# Interface mutations in a nanobody designed against a Cronobacter secreted protein

The target was a secreted protein from Cronobacter, or possibly one domain of it: MKKRHALLLYVSLFMSLPAFASSDESWQTLVADLNRACLSEAGMTEVQTSKPVLFPDETGKVALLLKGRMAKVKQKVSLMCLYDKAKKKAYVSEYQW

The starting binder was a nanobody (VHH): EVQLVESGGGVVQPGGSLRLSCAASGFTFSIYEMYWYRQAAGIERELIASILRNGSTTYVDSVKGRFTISRDNSENTMYLQMNSLRAEDTGLYYCAALSSREGEDFTIQFHYWGQGTLVTVSS

Predicted complex (target, then binder):
Amino acid sequence: MKKRHALLLYVSLFMSLPAFASSDESWQTLVADLNRACLSEAGMTEVQTSKPVLFPDETGKVALLLKGRMAKVKQKVSLMCLYDKAKKKAYVSEYQW
Amino acid sequence: EVQLVESGGGVVQPGGSLRLSCAASGFTFSIYEMYWYRQAAGIERELIASILRNGSTTYVDSVKGRFTISRDNSENTMYLQMNSLRAEDTGLYYCAALSSREGEDFTIQFHYWGQGTLVTVSS
Repeated sequence: MKKRHALLLYVSLFMSLPAFASSDESWQTLVADLNRACLSEAGMTEVQTSKPVLFPDETGKVALLLKGRMAKVKQKVSLMCLYDKAKKKAYVSEYQW
Repeated sequence: EVQLVESGGGVVQPGGSLRLSCAASGFTFSIYEMYWYRQAAGIERELIASILRNGSTTYVDSVKGRFTISRDNSENTMYLQMNSLRAEDTGLYYCAALSSREGEDFTIQFHYWGQGTLVTVSS
């Protein structure tokens, strides 16, 4: 008398560790995207920017400060760029200090 | 003088192919990150593909598997191979170039646009 019992192999609950690209490659990609998106929204040709301004990861945001001239009016302005990492979209606003 | 000049646009039927070129002059092409954007009527200009100075490429989902960005640094030229074209791909296609120079407290960015080349996908 032989009973066949199939053991239910359940691979249920392993948290996949996030697969990280090399931190250099991921960081360089983020910085490139940040700069590109912010400069595209700002409409500036030659501009000084801050280093990236980091926020906690849960916000999904990175910021960039810009100083330069608007391409068409040659007026110096200061802009803050907020970059949404998930949407890959930049938003700019003028600021004064 | 910096120039970016797109070419290769035209009229093509759905399912067809086009190859766009972006010829660059007036700067050291090999140190620039390069980009293709497109703009359809009534829509914001949108990034569709990028190729970094190290050769890394990215694509938006709507063009993955159909479009291929490439660059030839010896010819100072970037390309966009567009296959399996759809009506939704109709628009004005721009190239853009970006390079950064790190300073002590800030970065100096050089960012340039081409004039665009028109792609029309119609029956």

Residues were numbered sequentially along each chain, not by an antibody scheme. All structures and binding changes were computational predictions, and none was measured.

The site on the target included a helical face (N35, R36, L39, S40), a loop (M44, T45) and a strand (E46 to T49) leading to S50 and K51. The binder's CDR3 ran alongside this strand, with T107, Q109 and H111 forming backbone hydrogen bonds to target T49, V47 and T45, respectively. Binder Y35, Y37, L47 and L98 gathered around target R36. Each trial was made from, and compared with, the best design so far, called the template. All mutations were in the binder.

Trial 1. H111K reduced predicted binding. Besides its backbone bond, the histidine had rested against target L39 and S40, whereas the lysine variant could not be placed reliably. A flexible, charged chain was probably a poor substitute for a ring beside leucine.

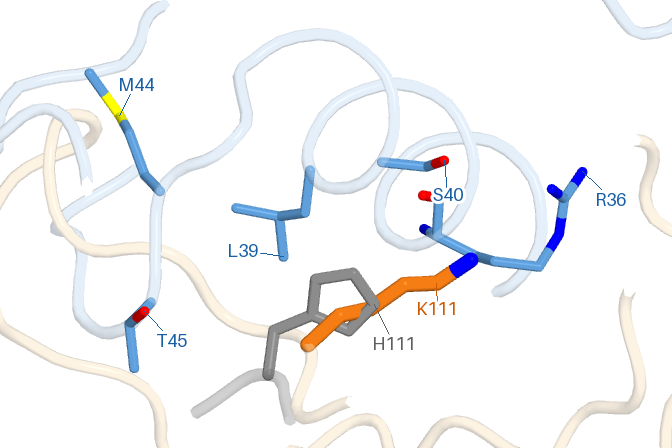
H111K is overlaid on the earlier pose near target L39, S40 and T45, with the old side chain gray, the new one orange and target residues blue. Dashes in these pictures mark polar contacts in a single prediction; the text counts only contacts that most of the models share.

Trial 2. Q109N improved predicted binding and gave a new template. Asparagine kept glutamine's hydrogen bonds to target N35 and T49, its contact with L39 and its backbone pairing with V47. It gave up packing against N35, V47 and T49 but added a hydrogen bond to the V47 backbone. Shortening the side chain by one carbon seemed to position the amide better between helix and strand.

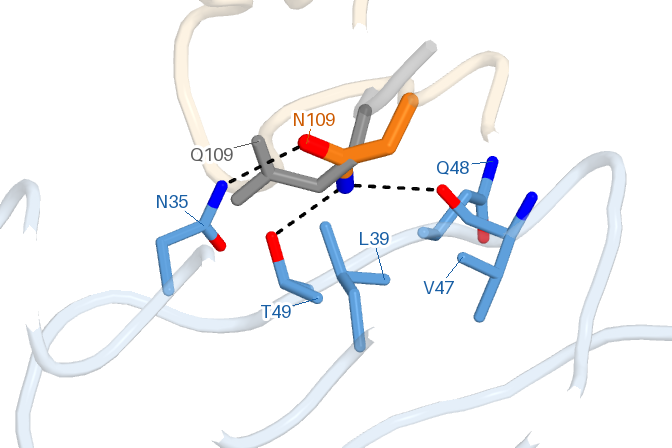
Q109N is shown with target N35, L39, V47 and T49.

Trial 3. With F110K, predicted affinity fell sharply. Phenylalanine had lain against target E46, and although lysine could in principle pair with glutamate, no dependable binding arrangement emerged. Packing here may have mattered more than complementary charge.

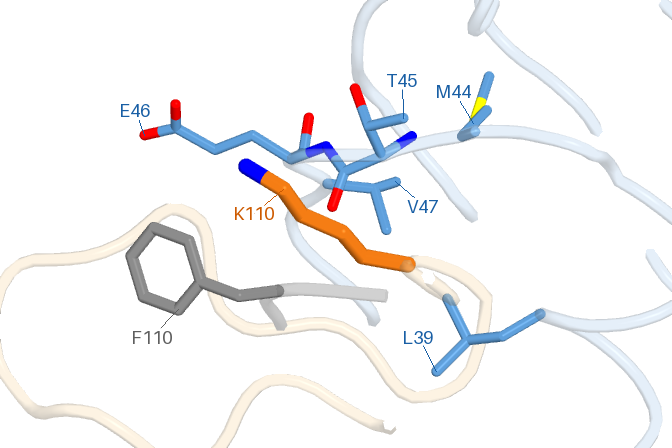
F110K is overlaid on the earlier pose beside target T45, E46 and V47.

Trial 4. F106Y left predicted binding essentially unchanged and was not retained. Both rings leaned on target Q48, and the added hydroxyl found no new partner.

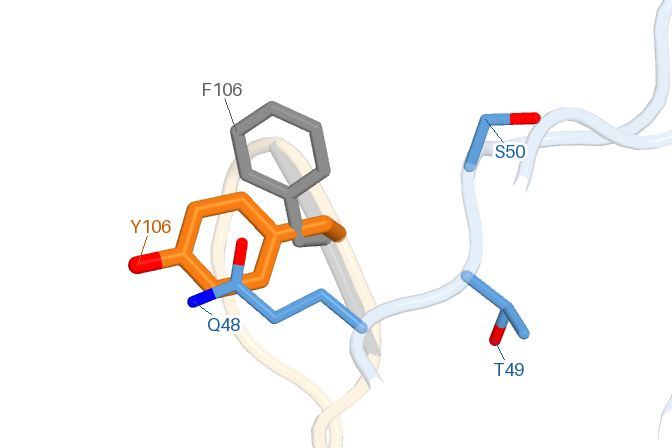
F106Y is shown beside target Q48, T49 and S50.

Trial 5. F110L ranked far lower than the template. Leucine preserved hydrophobicity but removed the flat ring that had met target E46, and the pose became uncertain. In this template, the smaller, branched side chain apparently could not stand in for phenylalanine.

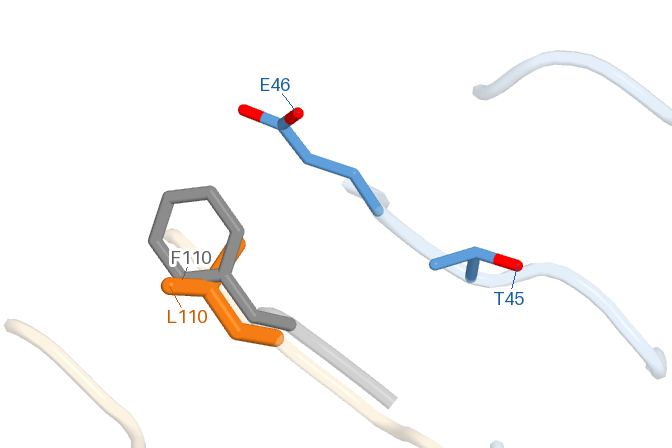
F110L is shown with target T45 and E46.

Trial 6. Predicted affinity was much lower with N109W. The asparagine had linked target N35, V47 and T49 through hydrogen bonds, while the variant had no well-defined pose. An indole was probably too bulky and could not reproduce the amide's bonding pattern.

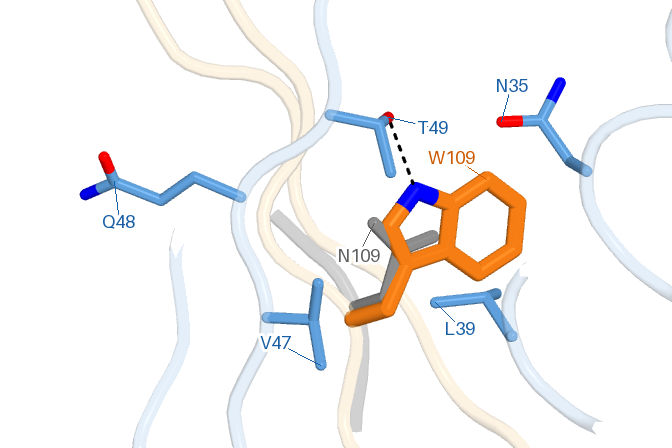
N109W is shown among target N35, L39, V47 and T49.

Trial 7. N109Y greatly reduced predicted binding, and the new contacts could not be established. Tyrosine can form hydrogen bonds, but its hydroxyl presumably lay too far from the backbone to replace the amide between target N35 and T49.

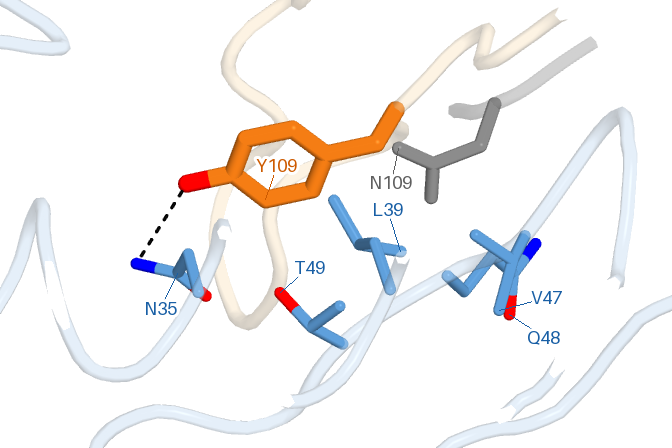
N109Y is shown among target N35, L39, V47 and T49.

Trial 8. G103D, T107H and N109T together ranked far lower. Binder G103 had only grazed target K51, whereas T107 and N109 had paired with the target strand. Loss of the amide was a plausible cause, but the variant's pose was unreliable and no mutation was isolated.

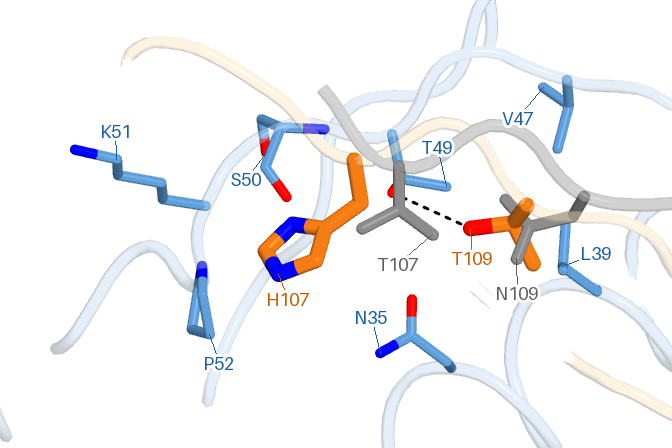
N109T and T107H are shown with target N35, V47, T49 and K51.

Trial 9. Combining Y35W, F106S and H111L lowered predicted affinity steeply. The original rings had contacted target R36, Q48 and L39, respectively. Enlarging the first and removing the others left no convincing complex, and their separate effects were unknown.

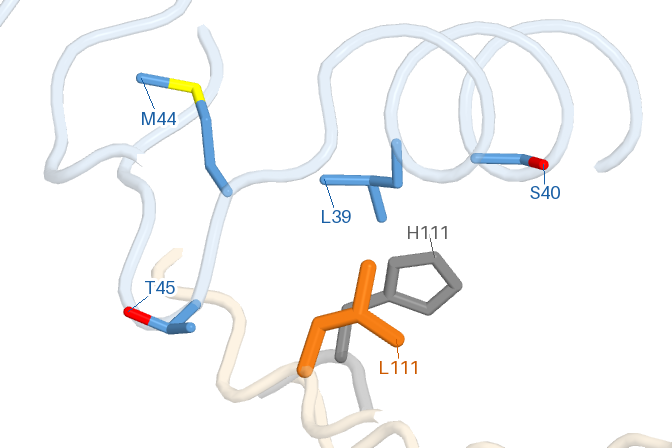
H111L is shown near target L39, S40 and T45.

Trial 10. Y35H, L98F and D105L strongly reduced predicted binding. Binder Y35 and L98 had both met target R36, with L98 also reaching L39, while D105 had merely brushed target S50 and K51. Disturbed packing on the helix was a possible cause, though the variant could not be positioned with confidence.

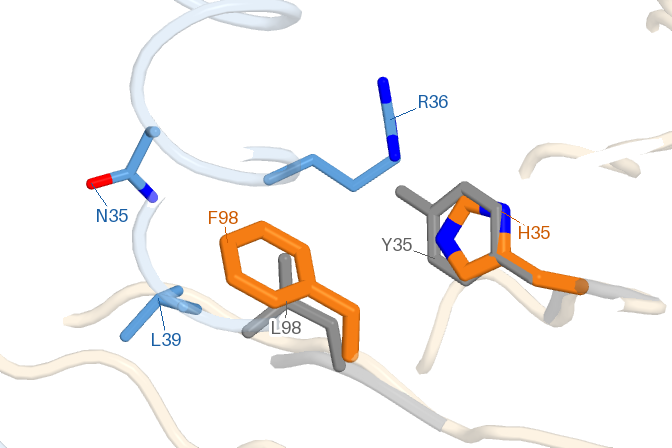
L98F and Y35H are overlaid on the earlier pose near target N35, R36 and L39.

Trial 11. The variant carrying L98A, S100T and N109Y ranked far lower and had no settled pose. Alanine cut back a side chain that had covered target R36 and L39, while binder S100 had scarcely reached target N35. N109Y, already damaging alone, could have sufficed to explain the loss.

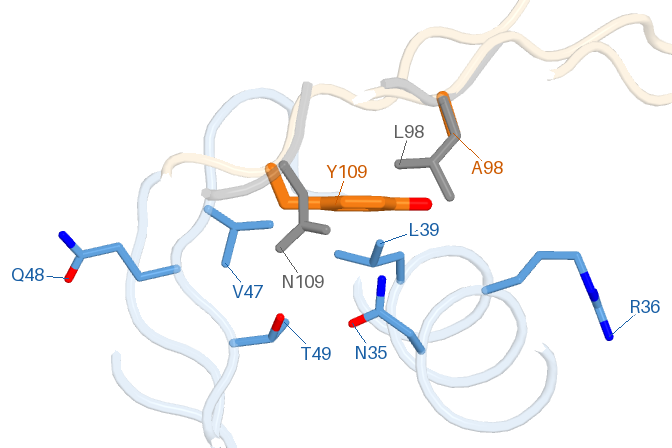
N109Y and L98A are overlaid on the earlier pose with target N35, R36, L39 and T49.

Trial 12. With S100D, D105E and I108L, predicted affinity fell markedly. The original residues had made only marginal contact, with target N35, S50 and K51, and V47 and Q48, respectively. The new pose was uncertain, and the old contacts did not explain so large a loss.

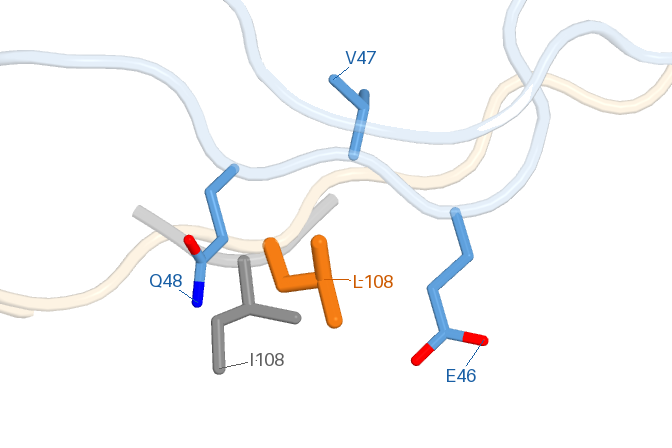
I108L is overlaid on the earlier pose beside target E46, V47 and Q48.

Trial 13. Y35E, T107N and Y112Q gave much lower predicted affinity. The tyrosines had rested on target R36 and T45, and the threonine had paired with the T49 backbone. Despite the possible attraction of glutamate to R36, no reliable complex resulted, perhaps because aromatic surface was lost.

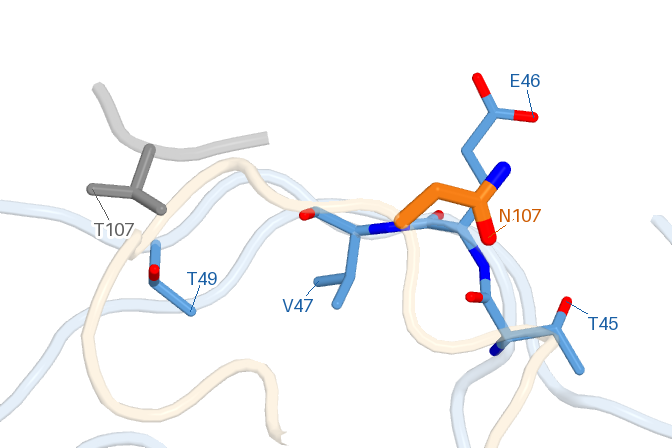
T107N is overlaid on the earlier pose with target T45, E46, V47 and T49.

Trial 14. H111S reduced predicted binding severely and left the pose undefined. Serine could in principle keep the backbone bond to target T45 but offered little surface for L39, suggesting that the side chain itself mattered here.

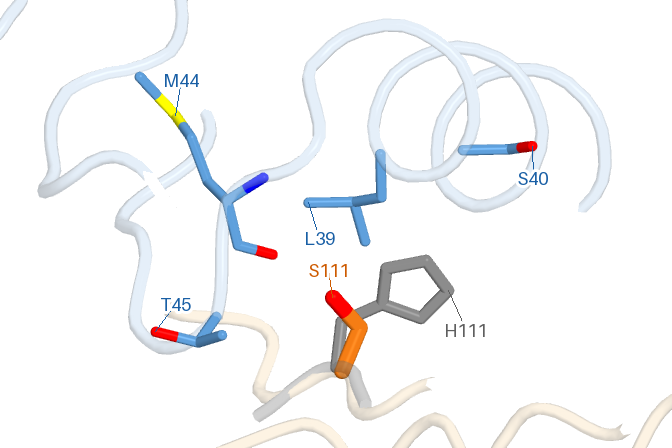
H111S is overlaid on the earlier pose near target L39, S40 and T45.

Trial 15. With Y32F, F110L and H111F, predicted affinity rose sharply, and all three entered the template. Binder F111 kept the backbone bond to target T45 and covered both L39 and S40, where histidine in the preceding template had met only L39. Binder L110 still lay against target E46, and position 32 made no persistent contact before or after. Elsewhere, binder S100 gained a hydrogen bond to target N35, and binder E44 no longer sat near the like-charged target E41. A nonpolar ring against L39 was an attractive explanation, but H111F was never tested alone. Since F110L alone had been strongly unfavorable, its effect evidently depended on the accompanying mutations.

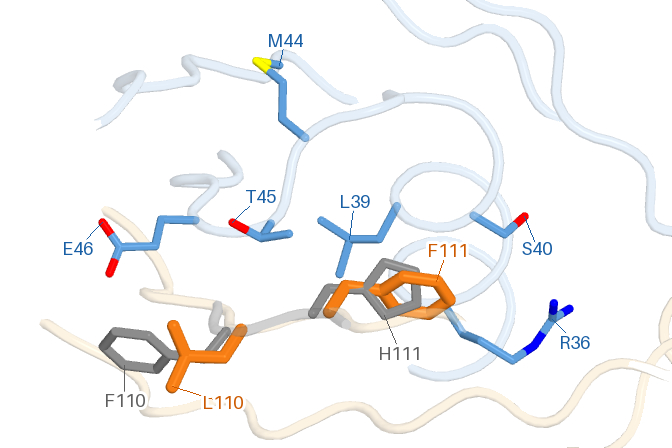
H111F and F110L are shown with target L39, S40, T45 and E46.

Trial 16. T107N, I108Y and F111N ranked far below the new template, with no trustworthy pose. Binder T107 had paired with target T49, and I108 had only skimmed target V47. Exchanging the ring on target L39 and S40 for a small polar group recalled H111S, although the other mutations may have contributed.

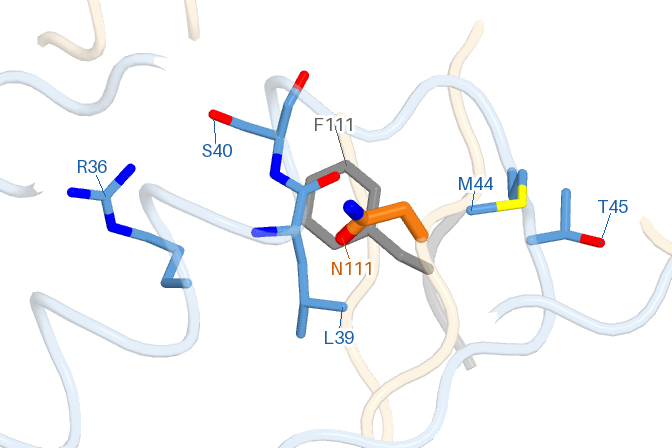
F111N is overlaid on the earlier pose near target L39, S40 and T45.

Trial 17. Predicted binding was greatly reduced by T107L, N109Y and F111Q. These positions had made the backbone bonds to target T49, V47 and T45. The variant's contacts were unresolved, but losing both the short amide and the ring probably undermined that pairing.

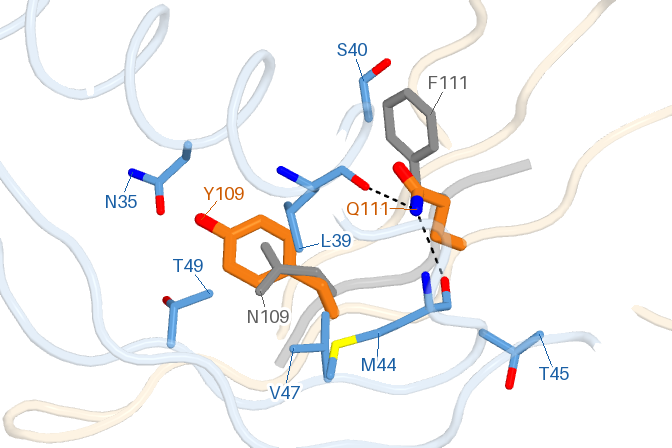
N109Y and F111Q are shown with target N35, L39, S40, T45, V47 and T49.

Trial 18. Y35R, S100R and N109L lowered predicted affinity substantially, leaving the template as it was. The mutations removed the ring on target R36 and the hydroxyl and amide bonded to target N35. The arginines may also have repelled R36, although no reliable pose was available to support this.

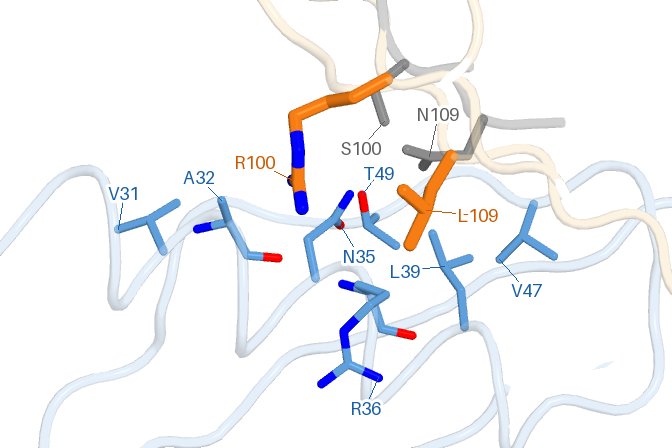
N109L and S100R are overlaid on the earlier pose with target N35, R36, L39 and T49.

The best design was that of trial 15, which carried Y32F, Q109N, F110L and H111F. It ranked far higher than the starting nanobody, and its interface was predicted with confidence.

Its sequence was: EVQLVESGGGVVQPGGSLRLSCAASGFTFSIFEMYWYRQAAGIERELIASILRNGSTTYVDSVKGRFTISRDNSENTMYLQMNSLRAEDTGLYYCAALSSREGEDFTINLFYWGQGTLVTVSS

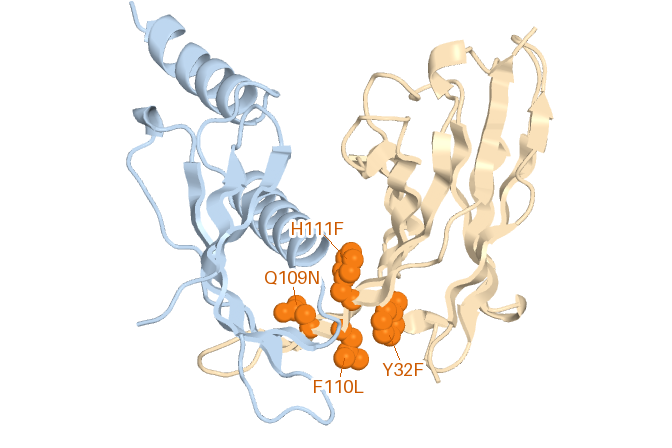
The final complex is shown with the target pale blue, the binder pale orange and side chains that differ from the start as orange spheres.

Overall, the predictions favored a CDR3 that paired its backbone with target T49, V47 and T45 through positions 107, 109 and 111 while presenting side chains to the helix. Position 109 was best served by asparagine, bridging target N35 and the strand, and position 111 by a ring against target L39 and S40, with phenylalanine in the best design. Position 110 favored hydrophobic packing on target E46, though leucine was accepted only alongside Y32F and H111F. Either phenylalanine or tyrosine suited position 106 against target Q48.

Around this core, the best model kept binder Y35, Y37, L47 and L98 on target R36, with binder S100, Y112 and W113 meeting target N35, T45 and S40, respectively. None of these positions was tested singly. The predictions argued against large aromatics at 109, lysine at 110 or 111 and small polar residues at 111, and most combinations that altered several contacting positions at once ranked far lower.